User: The target is a putative quinol monooxygenase from Actinomycetes: MILITKFHARSNEAAAELRRRLLTTAASVPAETGNLGYEVCELEGRPEILYVVESWQTAVDAAGHVRRMEESGAIAGVLPLLAEPLSTTTLDTIPGERSS

The starting binder is this nanobody, numbered sequentially along its chain: QVQLVESGGGLVQAGGSLRLSCAASGSISYSLARGWYRQAPGKERELVAAILSSGTPNYADSVKGRFTISRDNAKNTVYLQMNSLKPEDTAVYYCNFQKLAFRGGVPLFEGYWGKGTPVTVSS

The predicted pose of the binder on its target:
Amino acid sequence: MILITKFHARSNEAAAELRRRLLTTAASVPAETGNLGYEVCELEGRPEILYVVESWQTAVDAAGHVRRMEESGAIAGVLPLLAEPLSTTTLDTIPGERSS
Amino acid sequence: QVQLVESGGGLVQAGGSLRLSCAASGSISYSLARGWYRQAPGKERELVAAILSSGTPNYADSVKGRFTISRDNAKNTVYLQMNSLKPEDTAVYYCNFQKLAFRGGVPLFEGYWGKGTPVTVSS
């Protein structure tokens, strides 16, 4: 499953700090159970708008990650940097041809 | 389903005060943050103030020292005390409760918005 979370920074200074915090998280997430990807991206032409694209084997694995981020205070730490509240889009992968 | 009801807006002269209230129906004791945003005609909606679940407040630079955000967890309510109001504060004020939800076990950041309460500050 794929989760996309929008992080719209309230200023260029906030964007720089947000970028730093998200990249720190991205360095540790690959070791977490069920992680298949965790990428920090910026919107083309709008670098103050960041997206985190996460891939997880199961919803339970994704929920475990987000719960740990909430419990550690990582989510609370980014909220003051935002111009708008966080929002998540979820995507299901359309099943492809199986490899043999 | 959570519904937000704002109150306390109106017309006030510059230098005056207003107190906005926003009450949530249902249980939302797990909100990450509660906040106030405002939108003036022809402008984008902007953050005014937010209060984290820890109780830590955060303010836009334009309102620091004049506005105070507070909450009442027992009543699922957030307040905005607006003092020393200026014509530049004229806007529709929206409350937002930021939530981490789990839909079918899938974690989602989502929020609830009020319909807004207009504030007009006359010179």

What does the site look like?

Reply: It spans the target's helical residues from Ala59 to Pro80, loop residues Arg10 and Leu82 to Leu86, and strand residues including Leu3 and Thr88. The nanobody covers it mostly with CDR3, helped by CDR2 and the framework. Every structure and binding outcome here comes from computation, not experiment.

User: Starting from this design as the incumbent, what about tryptophan in place of Gln98 and arginine in place of Phe102?

Reply: A large predicted loss. In CDR3, Gln98 hydrogen-bonds to the backbone of target Leu86, while Phe102 rests against target Ala63 and Arg67. The variant cannot be placed reliably, so its contacts offer no explanation.

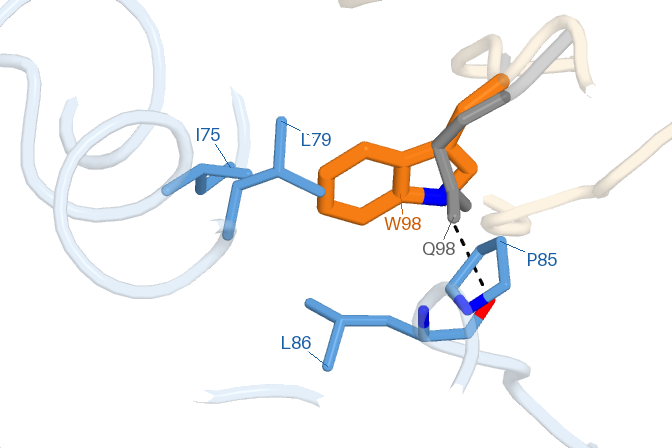
Tryptophan in place of Gln98 near target Pro85 and Leu86, with the old side chain gray, the new one orange and target residues blue. Here and below, any dashes link polar atoms that lie close in one sampled model; the text counts only contacts that most of the models share.

User: And tyrosine in place of Phe102, with isoleucine in place of Leu108?

Reply: The pair brings a predicted gain and becomes the incumbent. Tyr102 keeps target Ala63 but leaves Arg67, and Ile108, also in CDR3, touches target Thr90 as well as Thr88. Both edits preserve the side chain's general character, and neither can be credited alone.

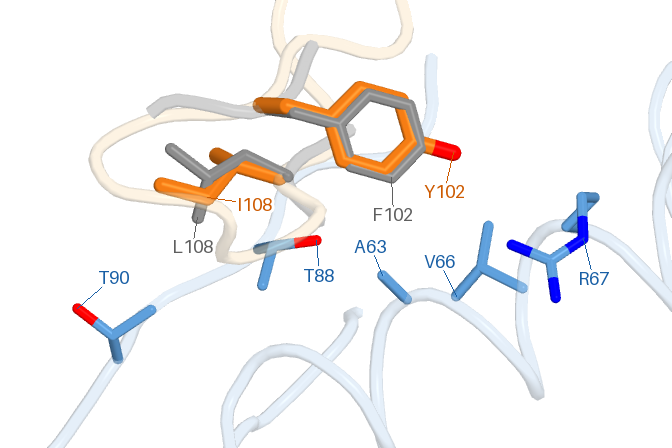
Tyrosine in place of Phe102 and isoleucine in place of Leu108, with target Ala63, Arg67, Thr88 and Thr90.

User: What does glycine in place of Leu32 do?

Reply: It causes a large predicted loss. Leu32, in CDR1, only grazes target Glu70, Ile75 and Leu79. With glycine the nanobody sits differently, losing Tyr30's hydrogen bond to target Glu70 and Leu52's contact with target Leu79. The leucine may support the surrounding loops.

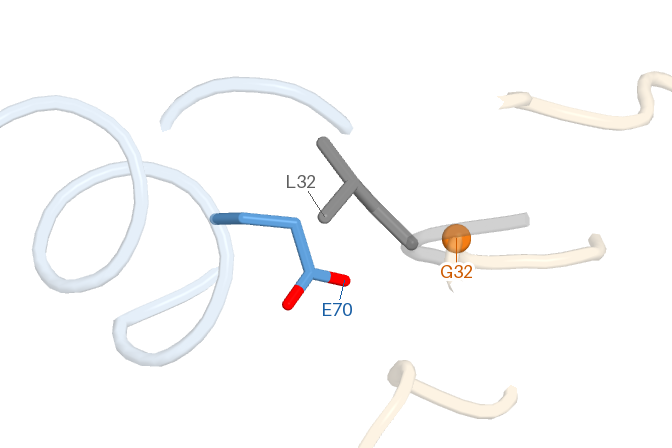
Glycine in place of Leu32 near target Glu70, with the old binder overlaid on the new pose.

User: Next, isoleucine in place of Leu52?

Reply: The prediction is essentially unchanged, and the incumbent stays. Either side chain at this CDR2 position meets target Leu79, as suits two similarly sized hydrocarbons. A new hydrogen bond from binder Asn58 to target Arg10 brings no evident advantage.

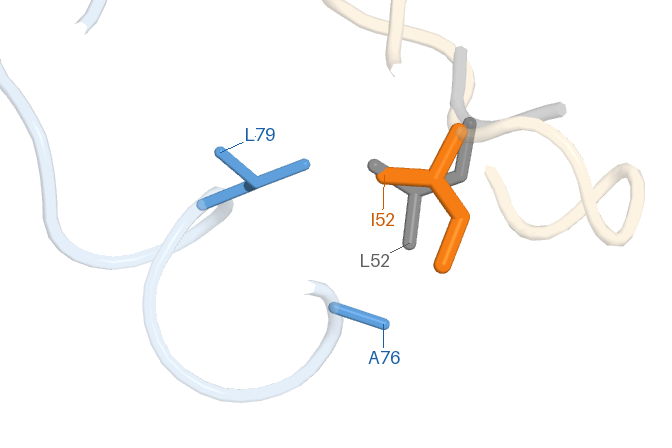
Isoleucine in place of Leu52, beside target Ala76 and Leu79.

User: How about proline in place of Ser31, asparagine in place of Gln98 and leucine in place of Ile108?

Reply: Predicted binding holds level, so nothing carries forward. Position 31 has no consistent contact either way. The shorter Asn98 loses side-chain contact with target Leu86 but still hydrogen-bonds to its backbone. Leu108 reaches target Thr88 and Thr90, so that reach is not unique to isoleucine.

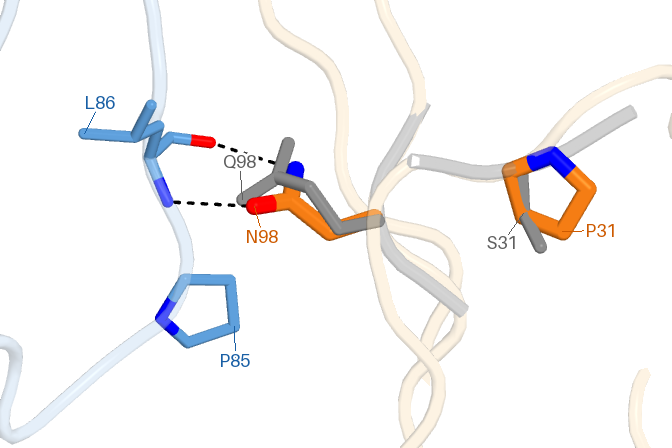
Asparagine in place of Gln98 and proline in place of Ser31, with target Pro85 and Leu86.

User: Suppose leucine in place of Ile108 comes with asparagine in place of Phe109?

Reply: That step is a large predicted loss, with no dependable binding arrangement. Phe109, in CDR3, lies against target Ile75, Leu86 and Ser87, and its backbone pairs with target Thr88. Since leucine at 108 is tolerated elsewhere, the likely cause is a small polar group replacing a hydrophobic ring.

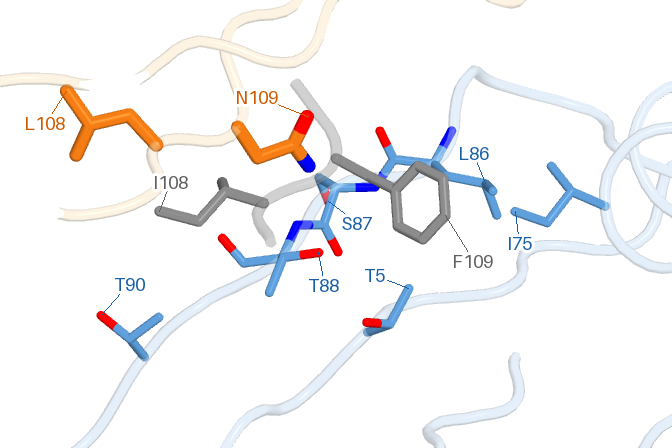
Asparagine in place of Phe109 and leucine in place of Ile108, overlaid on the earlier pose near target Ile75, Leu86 and Thr88.

User: What about tryptophan in place of Gln98 by itself?

Reply: Alone, it produces a large predicted loss. The ring adds contact with target Ile75 and Leu79, but the hydrogen bond to target Leu86 disappears, as does Phe109's backbone pairing with target Thr88. Its bulk seems to disturb how CDR3 lines up along the target.

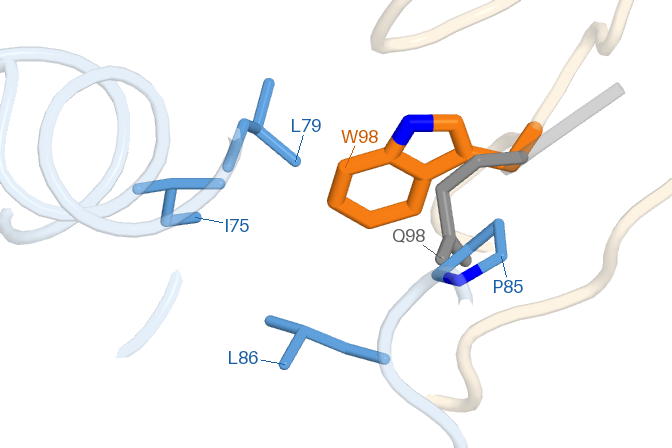
Tryptophan in place of Gln98, among target Ile75, Leu79, Pro85 and Leu86.

User: Now tyrosine in place of Gly104, asparagine in place of Ile108 and tryptophan in place of Glu110?

Reply: These CDR3 edits give a predicted loss. Tyr104 drops glycine's faint contact with target Ala59, and Trp110, like glutamate, merely brushes target Leu86. Asn108 leaves target Thr90 and hardly reaches Thr88. Lost nonpolar contact there is a plausible cause, though not an isolated one.

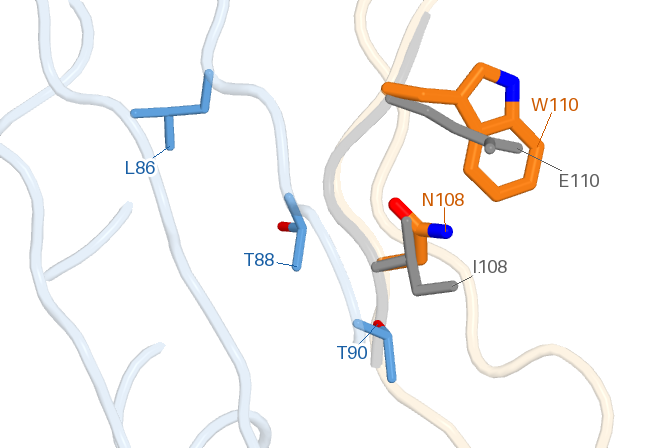
Asparagine in place of Ile108 and tryptophan in place of Glu110, with target Leu86, Thr88 and Thr90.

User: What happens with phenylalanine in place of Leu32, methionine in place of Leu52 and leucine in place of Phe109?

Reply: A large loss is predicted, and the complex has no trustworthy model. The old side chains all border the target's hydrophobic patch of Ile75, Leu79 and Leu86. The replacements are hydrophobic too, which suggests that shape matters, but the blame cannot be divided.

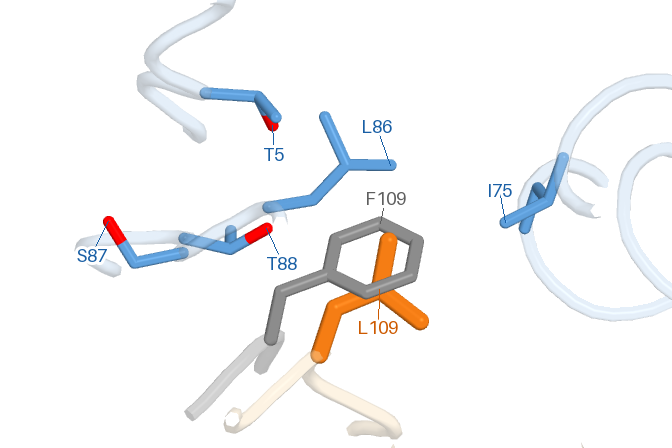
Leucine in place of Phe109, near target Ile75, Leu86 and Thr88.

User: And threonine in place of Leu32, with leucine in place of Tyr102?

Reply: The result is a large predicted loss. One edit shrinks the side chain near target Ile75 and Leu79, and the other removes the ring against target Ala63. With the variant's placement uncertain, either could be responsible.

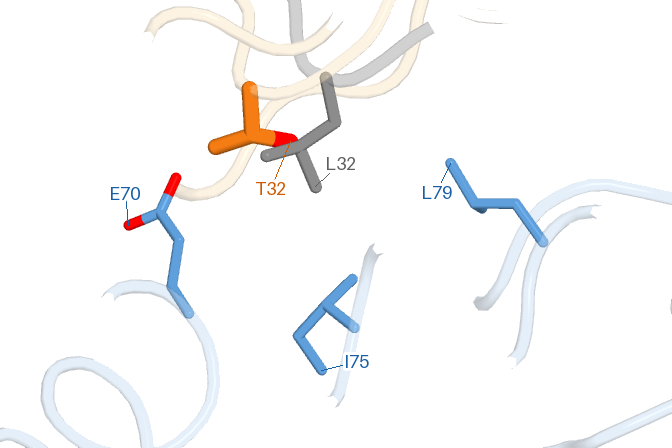
Threonine in place of Leu32, near target Glu70, Ile75 and Leu79.

User: How do asparagine in place of Tyr30, tyrosine in place of Ser54 and glutamine in place of Glu110 fare?

Reply: Together they make a predicted loss. Asn30, in CDR1, gives up tyrosine's hydrogen bond to target Glu70. Position 54, in CDR2, stays clear of the target, and Gln110 still skims target Leu86. Binder Tyr37 also leaves target Pro85. These changes don't single out a cause.

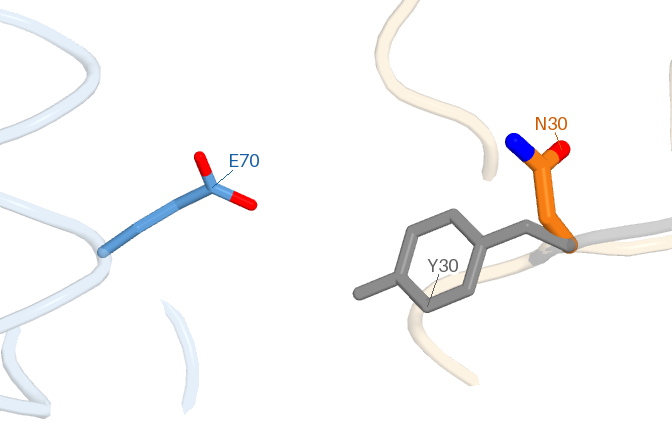
Asparagine in place of Tyr30, with target Glu70.

User: What about leucine in place of Phe109 alone?

Reply: That single edit is a large predicted loss. Leucine keeps the backbone bonds to target Thr88 but misses target Ile75. Nearby, binder Pro107 loses target Leu3, and Ile108 loses both target threonines. The ring appears to fill a space that seats this whole stretch of CDR3.

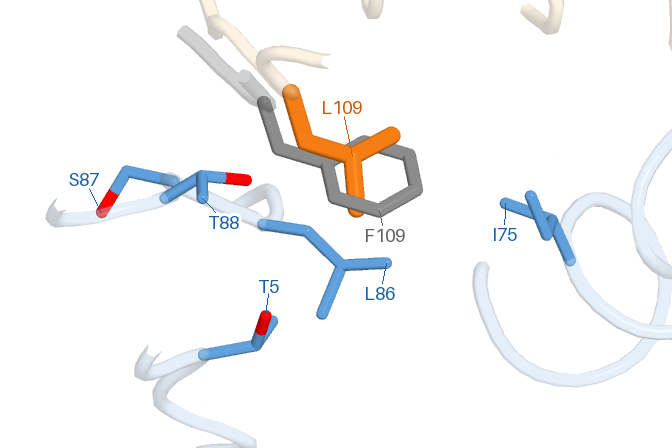
Leucine in place of Phe109, with target Thr5, Ile75, Leu86, Ser87 and Thr88.

User: And phenylalanine in place of Asn58, tryptophan in place of Gln98 and leucine in place of Phe109?

Reply: The predicted loss is large, and no credible complex emerges. The edits at 98 and 109 are each damaging alone, so this step says little about position 58, which touches target Pro80 in the incumbent.

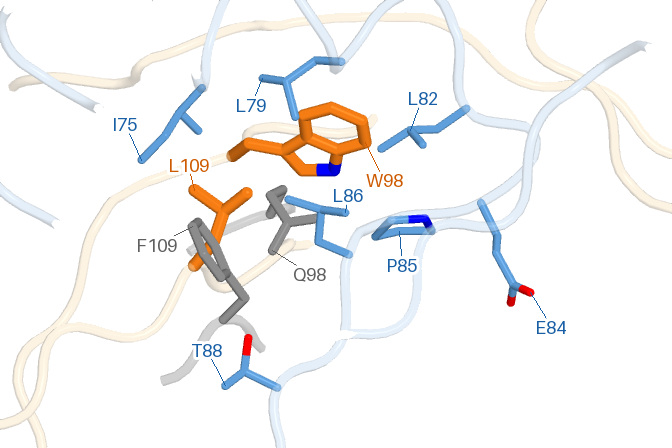
Leucine in place of Phe109 and tryptophan in place of Gln98, near target Ile75, Pro85, Leu86 and Thr88.

User: Next, tyrosine in place of Leu32, arginine in place of Gly104 and leucine in place of Gly105?

Reply: This step shows a large predicted loss. Tyr32 presses more fully against target Ile75 and Leu79, but binder Gln98 loses its contact and hydrogen bond with target Leu86. Arg104 and Leu105 only graze the helix around target Ala59. Crowding at 32 or lost glycine flexibility in CDR3 could explain it.

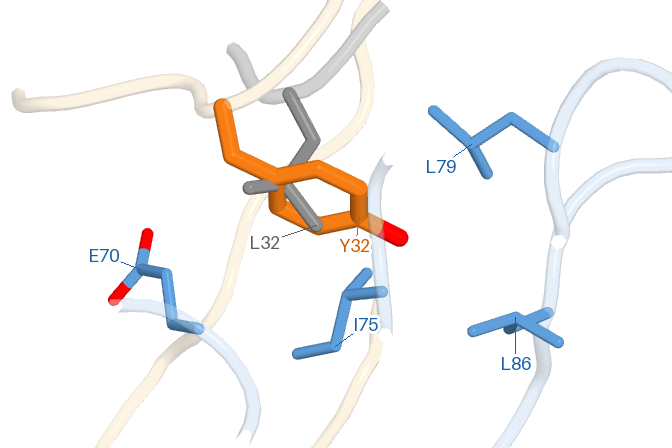
Tyrosine in place of Leu32, among target Glu70, Ile75, Leu79 and Leu86.

User: What does phenylalanine in place of Asn58 do alone?

Reply: It yields a predicted gain and gives a new incumbent. Asparagine at this CDR2 position touches target Pro80, whereas phenylalanine covers Leu79 too. A ring probably suits that nonpolar surface better than an amide.

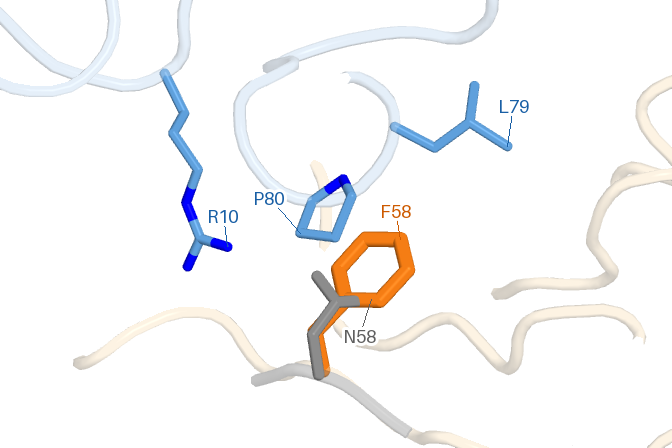
Phenylalanine in place of Asn58, with target Arg10, Leu79 and Pro80.

User: Then methionine in place of Phe58, valine in place of Pro107 and isoleucine in place of Phe109?

Reply: A large predicted loss follows, with the binding mode unresolved. Pro107 normally nestles among target Leu3, Ala62, Ala63 and Val66. Losing its rigidity may hurt, but both aromatic rings go too, and removing the one at 109 is already costly with leucine.

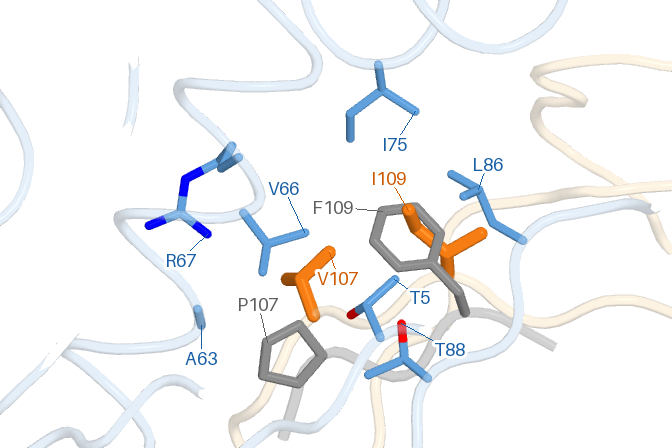
Isoleucine in place of Phe109 and valine in place of Pro107, near target Ala63, Val66, Ile75 and Leu86.

User: What about asparagine in place of Tyr30, methionine in place of Arg34 and valine in place of Asn96?

Reply: The combination is a predicted gain and takes over as incumbent. Tyr30 only brushes target Glu70 by now, and neither Asn30 nor either residue at 34, also in CDR1, makes lasting contact. Val96, in CDR3, keeps target Pro85, plausibly a better partner for a nonpolar side chain. Framework Tyr37 moves from target Pro85 to Leu82 and Ala83, hydrogen-bonding to Leu82's backbone. No edit earns separate credit.

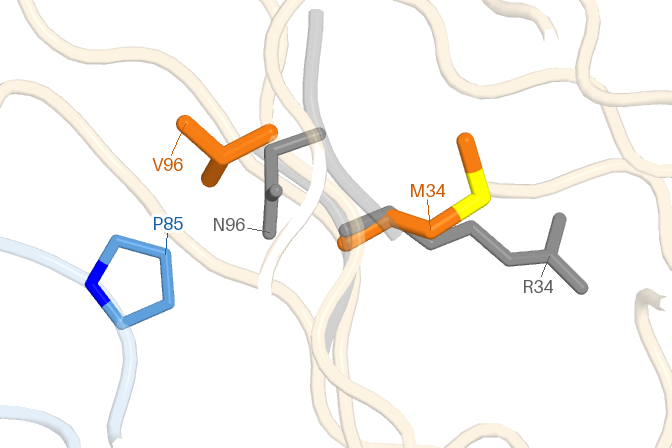
Valine in place of Asn96 and methionine in place of Arg34, with target Pro85.

User: Which design comes out best overall?

Reply: That incumbent, a large predicted gain over the start, with a confidently modelled interface. It carries Asn30, Met34, Phe58, Val96, Tyr102 and Ile108: QVQLVESGGGLVQAGGSLRLSCAASGSISNSLAMGWYRQAPGKERELVAAILSSGTPFYADSVKGRFTISRDNAKNTVYLQMNSLKPEDTAVYYCVFQKLAYRGGVPIFEGYWGKGTPVTVSS

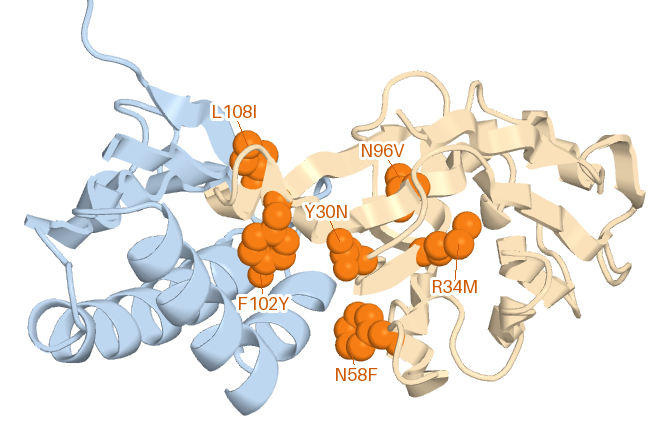
The final complex, with the target pale blue, the binder pale orange and side chains that differ from the start as orange spheres.

User: So what does this target want from a binder?

Reply: The predictions favor a largely hydrophobic CDR3 aligned by hydrogen bonds to the target's backbone. At its center, Phe109 meets target Ile75 and Leu86 and pairs with Thr88. Position 98 suits an amide, glutamine or perhaps asparagine, that bonds to target Leu86. Isoleucine or leucine at 108 covers the target's threonines, Pro107 fits between its strand and helix, and every favored design has an aromatic at 102 against target Ala63.

Around that core, the predictions favor phenylalanine at 58 over target Pro80, leucine at 32, and leucine or isoleucine at 52. Val96 and framework Tyr37 and Trp113 line the target's loop from Leu82 to Pro85.

They disfavor tryptophan at 98, glycine at 32 and losing the ring at 109. Asparagine at 108 and bulky replacements for Gly104 and Gly105 are suspect, though seen only in combinations. Extra contact is unlikely to pay if it disrupts CDR3's hydrogen bonds to the target's backbone.